Shaping a nanobody against a plant PLAT domain

A patch where oily side chains lie among charged ones poses a chemical problem: a binder must cover the first kind without leaving the second short of partners. Here that patch spans the strands and loops of a PLAT domain-containing protein from Proteaceae, possibly one domain of a longer chain. All structures are modelled and all binding outcomes predicted from those models, not measured.

Target: MGMSVKDHHLFFFFALVLSSAIVAQCDDCVYTVLVKTGSNIKGGTDSIISLNLSSADGDSLEISNLVSWGGLGGPGRDYFERGNVDLFRGKAKCLKTPVCAMKLTSDGSGRHHGWFCKYVDVASDRAHQHFTVEQWLAKDAPPFELQAIRNNCSHGLKNHRKLQQQQIPSDFTII

Starting nanobody: QVQLQESGGGLVQAGGSLRLSCAASGNTRRLLLLGWYRQAPGKEREFVAAIWIGDATAYADSVKGRFTISRDNAKNTVYLQMNSLKPEDTAVYYCASLNYDYWGQGTQVTVSS

Co-folded model of the target and the binder:
Amino acid sequence: MGMSVKDHHLFFFFALVLSSAIVAQCDDCVYTVLVKTGSNIKGGTDSIISLNLSSADGDSLEISNLVSWGGLGGPGRDYFERGNVDLFRGKAKCLKTPVCAMKLTSDGSGRHHGWFCKYVDVASDRAHQHFTVEQWLAKDAPPFELQAIRNNCSHGLKNHRKLQQQQIPSDFTII
Amino acid sequence: QVQLQESGGGLVQAGGSLRLSCAASGNTRRLLLLGWYRQAPGKEREFVAAIWIGDATAYADSVKGRFTISRDNAKNTVYLQMNSLKPEDTAVYYCASLNYDYWGQGTQVTVSS
């Protein structure tokens, strides 16, 4: 209801609940996220982990709590423990072009509030993207950041040109 | 449309082994993620294992070290090797595409004590 009082929404809002449902939420896609936690001492976390995914056209989606959004181990799993591979699957806004950037965030809460993340993999019906992290998300370990930001959007374009110029080995399968 | 067909279920004694297969057919070109869920009577469906592009794997804690997921891309088939089976592994096992919302019809696994 953020539209001006002059808009047609006042006339349609009461009678046409359909317009809000159609306009806002028709475009959902299935995303699967794999997160590898390092085996470092105290590398696991009890903190809430969120993930923002974005694409080259500036479009983005937000997952404010990976566990509640789509944790595949169920509510009893100790997510983000040392050495874990954790898998998350859920619906979110469809990005129009493939994911190429992410922001991974820990809220720093809980008893084990530092976290070493090795990587994040993201897959949907349109693409697979790997994000190397290799970073503490912690207040008390270098780099003393609760976020990891990875942007491969321009690197993806540059890497594509480089690889074509350098003769890439052909023994990898790509979808 | 993608079709997923499970096979290999059956009755086995505790401590035994079974190998489940999931054959994918149809528009399989974009199947990046396949996995297994299971559902015991009266319980919610739970994740078992998945295999990712590049052969990375994920397992539920209850099966880690006992079950192995693998893939044969030439046959569009994913396998679940289940060793050291326990009665609590008794369930209907479903193959699923995790990057689409496609599910097989399930195969029964029964582990007797």

Numbering is sequential along each chain, with no antibody scheme. Changes are always in the binder, and each variant is compared with the parent, the best design so far.

Binder Arg30 hydrogen-bonds to the backbone of target Asp125 and touches Ile175, while binder Tyr100 meets target Arg89 and Asp125. Binder Tyr59 and Asn99 only graze the surface. What follows from p.Arg30Tyr, p.Tyr59Asp, p.Asn99Tyr and p.Tyr100Leu together? Computed binding goes down. The new Tyr99 hydrogen-bonds to target Asp121, but the binder shifts, losing the backbone bond at position 100 and its Asp61 salt bridge to target Arg77. Those losses may outweigh the gain.

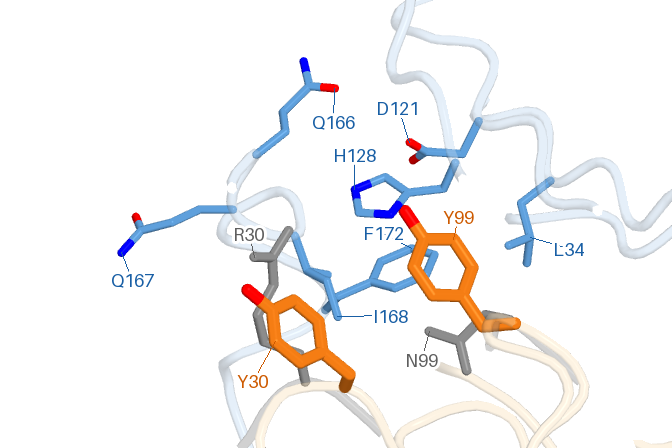
Changes p.Asn99Tyr and p.Arg30Tyr near target Leu34, Asp121, His128 and Ile168, with the old binder laid onto the new pose, old side chains gray, new ones orange and target residues blue. The close-ups each come from a single predicted structure, whose polar contacts are dashed; the description keeps to bonds found in a majority of the models.

Binder Ala56, in CDR2, has no steady partner. How does p.Ala56Asn fare? It is predicted to destabilize the complex. The model finds no reliable placement, so contacts cannot say why.

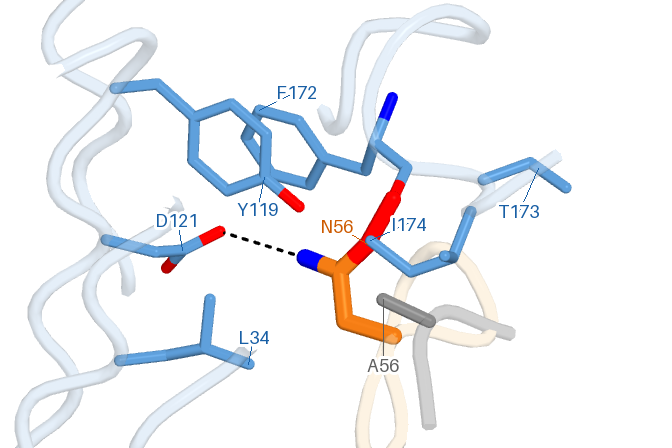
Change p.Ala56Asn near target Leu34, Tyr119 and Asp121.

In CDR1, binder Leu32 rests on Ile175 at the end of the target's tail. What does p.Leu32Pro do? Predicted binding is reduced. Proline finds no lasting contact, and binder Arg30 loses its hydrogen bond to target Asp125, perhaps because the ring restricts the loop's backbone.

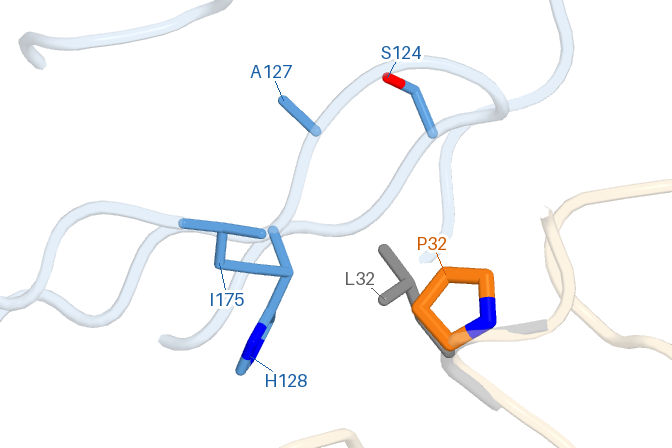
Change p.Leu32Pro near target Ala127, His128 and Ile175.

Binder Trp52, in CDR2, covers target Thr32, Leu34, Leu87, Asp121, Ala123 and His128. What is the effect of p.Trp52Leu? Computed binding stays about level, and the parent is kept. In a shifted pose, leucine still reaches target Leu34 and Leu87, and binder Asp101 gains a salt bridge to target Lys91. Covering those oily strand residues may be this position's main job.

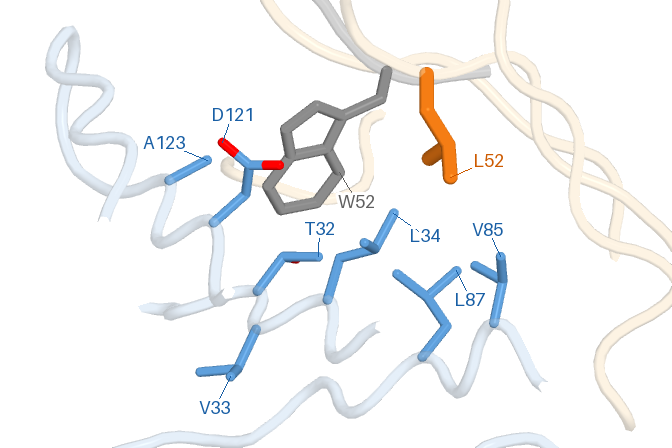
Change p.Trp52Leu near target Thr32, Leu34 and Leu87.

Binder Ser97, in CDR3, just brushes target Arg89. What happens with p.Ser97Arg? Predicted binding is greatly improved, and this variant becomes the parent. Arg97 forms a salt bridge with target Asp125 and a backbone hydrogen bond to Arg89. The pose moves, bringing CDR1 against target Asp171 and parting binder Asp101 from target Arg89. A long, positive side chain reaching an acidic loop residue probably explains much of the gain.

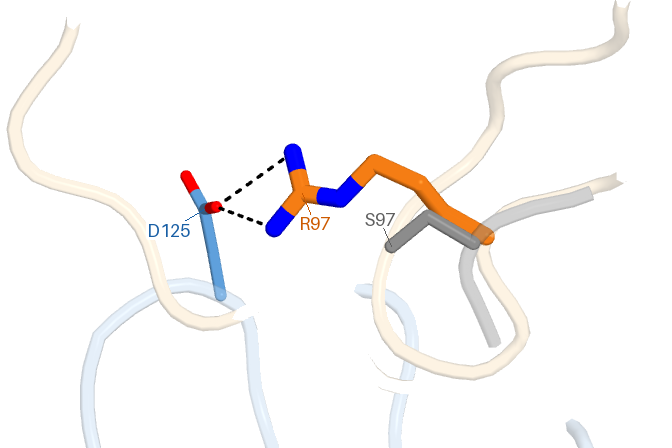
Change p.Ser97Arg near target Asp125, with the old binder laid onto the new pose.

Binder Trp52 now lies on target Thr32, Leu34, Leu87 and Asp121, and binder Tyr100 still meets target Arg89 and Asp125. How do p.Trp52Phe and p.Tyr100Leu perform together? The pair is predicted to destabilize the complex. Both replacements keep those contacts, and although binder Asn27 leaves target Asp171, little else explains the drop.

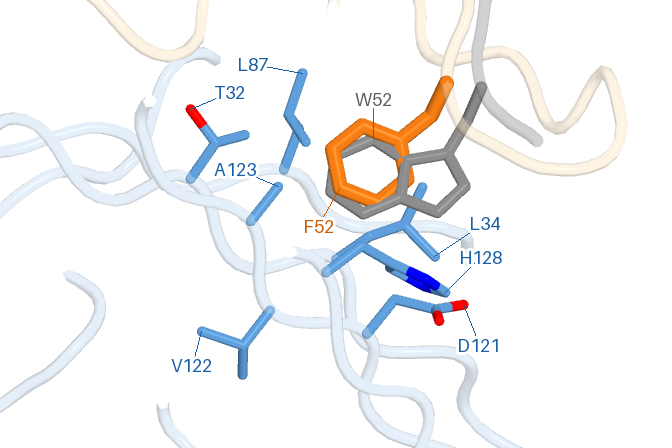
Change p.Trp52Phe near target Thr32, Leu34, Leu87 and Asp121.

In this parent, binder Leu32 lies along the target's tail from Phe172 to Ile175, pairing backbone to backbone. What comes of p.Leu32Tyr? Computed binding goes down. Tyrosine settles on target Ala127 and His128, the binder shifts, and CDR1 gives up the tail, including Asp171. On its own, the new packing apparently does not repay that loss.

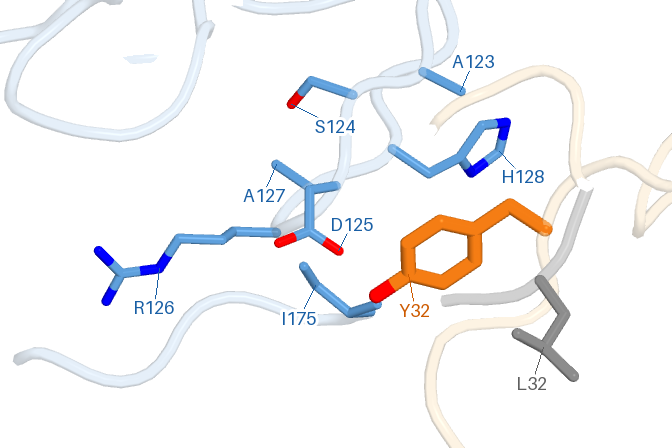
Change p.Leu32Tyr near target Ala127, His128 and Ile175, with the old binder laid onto the new pose.

With binder Leu32 on the tail, Trp52 on the strands, and Gly54 and Ala56 lacking steady partners, what results from p.Leu32Tyr, p.Trp52Phe, p.Gly54Asn and p.Ala56Asn? The set is predicted to stabilize the complex, and all four carry forward. The tail is again released as the pose shifts, but Tyr32 lines target Asp125 to His128 and hydrogen-bonds to the Arg126 backbone. Phe52 covers target Leu34 and Leu87, both asparagines hydrogen-bond to target Asp121, and binder Asp101 regains target Arg89. Amides suit a carboxylate, which may lose water when covered. Three of these changes appeared in earlier losing variants, so the benefit seems to depend on context, and none earns sole credit.

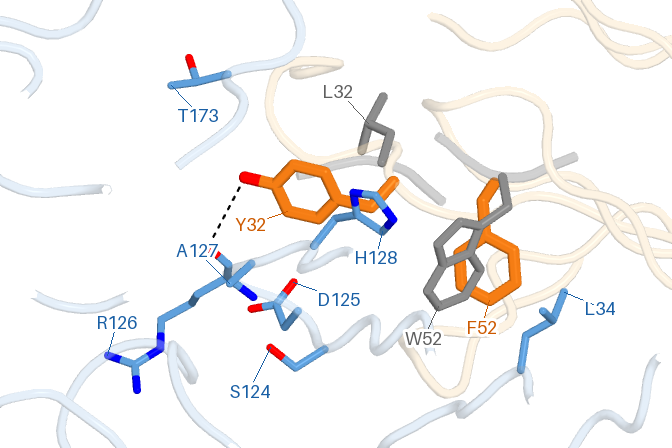
Changes p.Trp52Phe and p.Leu32Tyr near target Leu34, Arg126, Ala127 and His128.

Between those asparagines, binder Asp55 makes no steady target contact. What about p.Asp55Gly? Predicted binding is essentially unchanged, so the parent stays. Glycine touches nothing either, consistent with a position outside the interface.

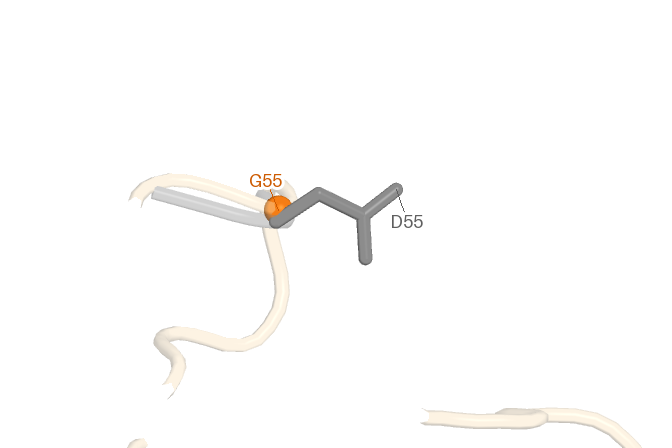
Change p.Asp55Gly, with no target residue close enough to draw.

Binder Phe52 and Ala58 share target Leu87, binder Arg97 pairs with target Asp125, and binder Tyr100 meets target Arg89 and Asp125. Where do p.Phe52Trp, p.Ala58Ser, p.Arg97Gly and p.Tyr100Asn lead? Computed binding falls sharply, and no dependable pose emerges. Removing the arginine's charge is a likely cause, though the other changes may contribute.

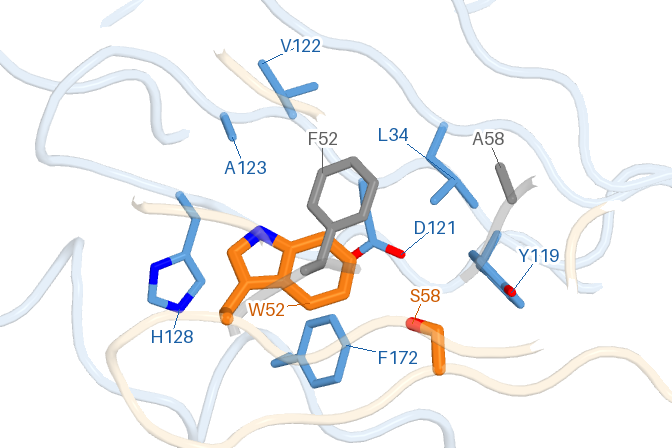
Changes p.Phe52Trp and p.Ala58Ser, with target Leu34, Tyr119, Asp121 and His128.

Binder Phe52 spans target Leu34, Leu87, Asp121, Ala123 and His128. How does p.Phe52Val compare? Predicted binding hardly moves, and phenylalanine is retained. Valine keeps target Leu34 and His128, while binder Leu33 also reaches target Leu34. Neighbors may compensate for a smaller hydrophobic side chain.

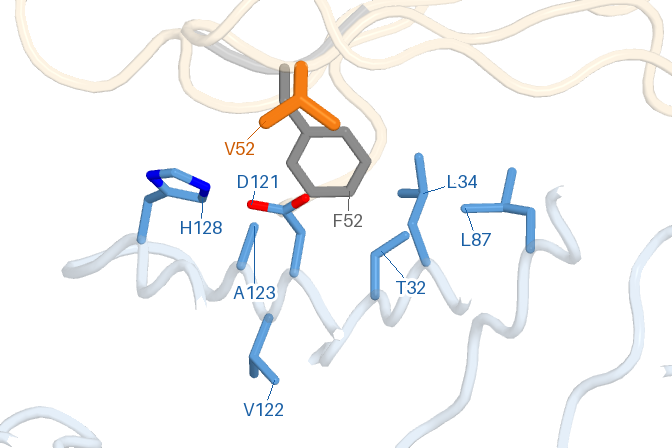
Change p.Phe52Val near target Leu34, Leu87 and His128.

Binder Ala50 grazes target Leu87, binder Asn54 and Asn56 bond to target Asp121, and the backbone of binder Leu98 bonds to target Thr32 and Arg89. What do p.Ala50Val, p.Asn54Gln, p.Asn56Met and p.Leu98Asn produce? They are predicted to destabilize the complex severely. In a shifted pose, Gln54 and Met56 touch the target without bonding to its Asp121, and Asn98 bonds to target Val30 and Thr32 but not Arg89. Binder Arg30 also loses a salt bridge to target Asp125. Added packing, including Val50 on target Leu87, seems a poor substitute for these polar links.

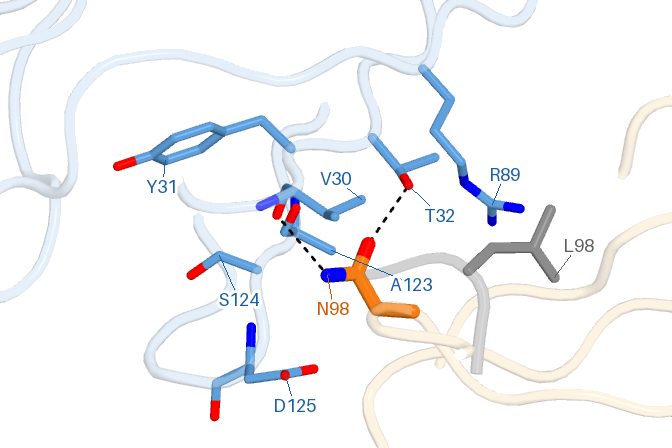
Change p.Leu98Asn near target Val30, Thr32 and Arg89.

Binder Arg29 has no steady partner, and binder Ile53 leans on target His128. What is the result of p.Arg29Phe with p.Ile53Arg? Predicted binding is greatly reduced. Phe29 stays unengaged and Arg53 still touches the histidine, but binder Arg30 and Tyr32 lose contacts along target Asp125 to Ala127. The harm may be indirect, through a disturbed CDR1.

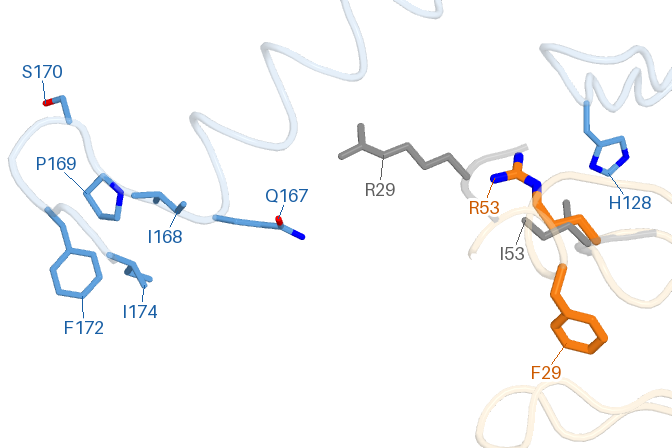
Changes p.Ile53Arg and p.Arg29Phe, with target His128, Ile168 and Phe172.

Binder Leu33 touches target Thr32 and Ala123, while binder Tyr100 packs against target Asp125 and offers its backbone to Arg89. What happens with p.Leu33Val and p.Tyr100Gly? Computed binding goes up, and both changes join the parent. Val33 keeps target Thr32, and Gly100 keeps the backbone bond. Binder Arg97 adds a hydrogen bond to the backbone of target Asp125, although binder Arg30 and Asn99 lose their bonds to that residue. Less bulk may let the loops settle, but neither change is tested alone.

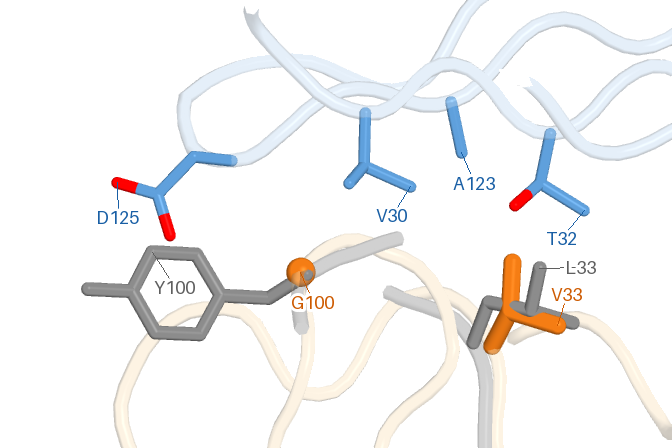
Changes p.Tyr100Gly and p.Leu33Val near target Val30, Thr32, Ala123 and Asp125.

Binder Phe52 covers the hydrophobic strand patch, and binder Leu98 packs on target Arg89 while its backbone bonds to Arg89 and Thr32. How do p.Phe52Trp and p.Leu98Ile fare? Predicted binding is reduced. Tryptophan spreads over more of the target, but Ile98 keeps only the backbone bonds, binder Ala58 leaves target Leu87, and binder Asn99 leaves target Ala123 and Ser124. The wider ring or the branched isoleucine may unsettle its neighbors.

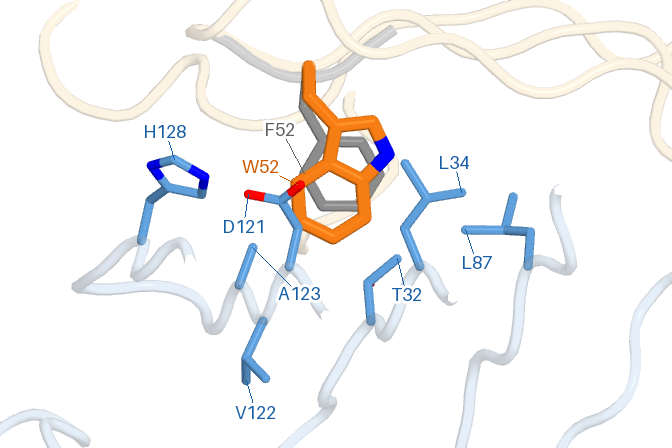
Change p.Phe52Trp near target Thr32, Leu34, Leu87 and His128.

Binder Gly100 and Asp101 both engage target Arg89, by backbone bond and salt bridge respectively. What follows from p.Gly100Asp and p.Asp101Glu? Computed binding holds roughly steady, and the parent stands. Asp100 preserves the backbone bond, but Glu101 only skims the target, and binder Arg97 loses its bonds to target Asp125. A new backbone bond from binder Asn99 to that aspartate may compensate, though the contacts do not fully explain the tolerance.

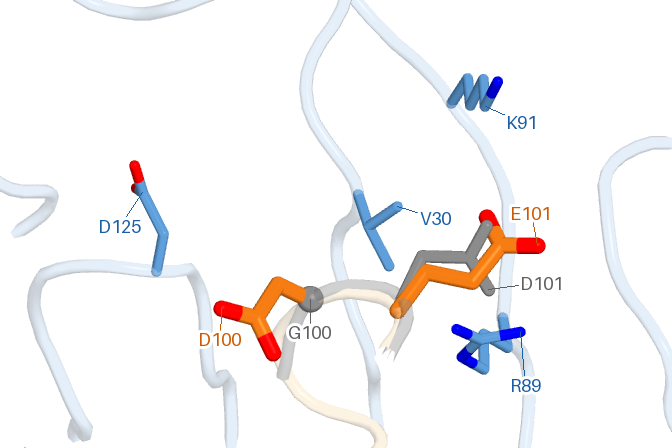
Changes p.Gly100Asp and p.Asp101Glu near target Arg89, Lys91 and Asp125.

Binder Val33 touches target Thr32, while binder Asn56, Arg97 and Gly100 bond to target Asp121, Asp125 and Arg89 respectively. What is the effect of p.Val33Leu, p.Asn56Tyr, p.Arg97Thr and p.Gly100Met? Computed binding drops steeply, with no trustworthy pose. Replacing partners of both target aspartates at once is a plausible cause.

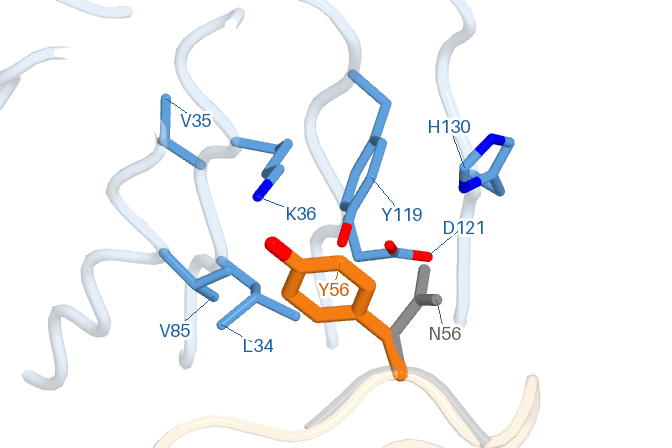
Change p.Asn56Tyr near target Leu34, Tyr119 and Asp121, with the variant laid onto the earlier design's pose.

Binder Gly100 holds target Arg89 through its backbone. What does p.Gly100Ser do? Predicted binding is about the same, so glycine stays. Serine keeps that bond, and binder Asn99 gains a backbone bond to target Asp125. The main chain seems to do the work at position 100.

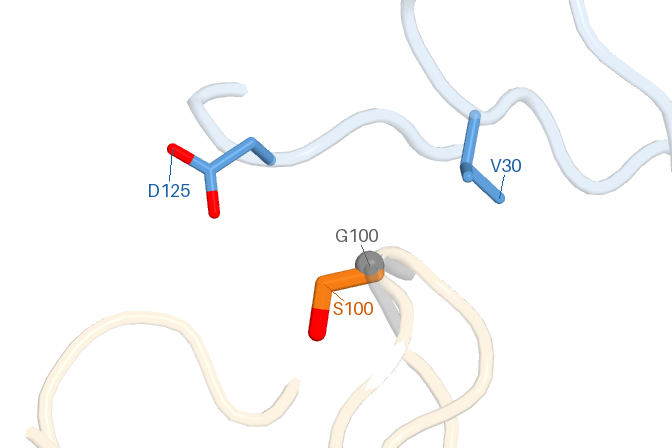
Change p.Gly100Ser near target Val30 and Asp125.

The best design overall carries p.Leu32Tyr, p.Leu33Val, p.Trp52Phe, p.Gly54Asn, p.Ala56Asn, p.Ser97Arg and p.Tyr100Gly. Its predicted binding is far better than the starting nanobody's, and its interface is modelled with confidence.

Final nanobody: QVQLQESGGGLVQAGGSLRLSCAASGNTRRLYVLGWYRQAPGKEREFVAAIFINDNTAYADSVKGRFTISRDNAKNTVYLQMNSLKPEDTAVYYCARLNGDYWGQGTQVTVSS

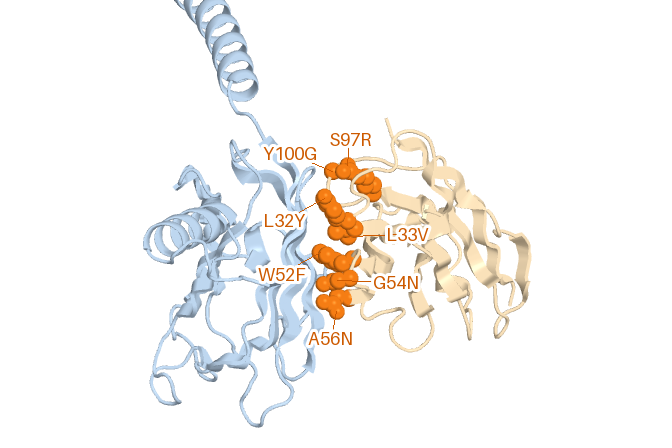
The final complex, with the target pale blue, the binder pale orange and side chains that differ from the start as orange spheres.

For this target, the predictions favor polar partners around a hydrophobic center. Arginine at binder position 97, facing target Asp125, has the clearest support from a single change, though one variant tolerates losing its salt bridge. Asparagines at binder positions 54 and 56, bonding to target Asp121, and tyrosine at 32, along target Arg126 to His128, are favored as a group with Phe52. Position 52 suits a hydrophobic side chain over target Leu34, but it need not be large.

Target Arg89 is held by the binder backbone at Leu98 and position 100, where glycine or serine serves, and by binder Asp101. In the framework, binder Phe47 covers target Leu72 and Leu87 and binder Asp61 pairs with target Arg77, though neither is varied. The predictions argue against proline at binder position 32 and, on evidence from combined changes only, against replacing Arg97, Leu98, the asparagine pair, or Arg29 and Ile53. They give no reason to add bulk merely to touch more surface.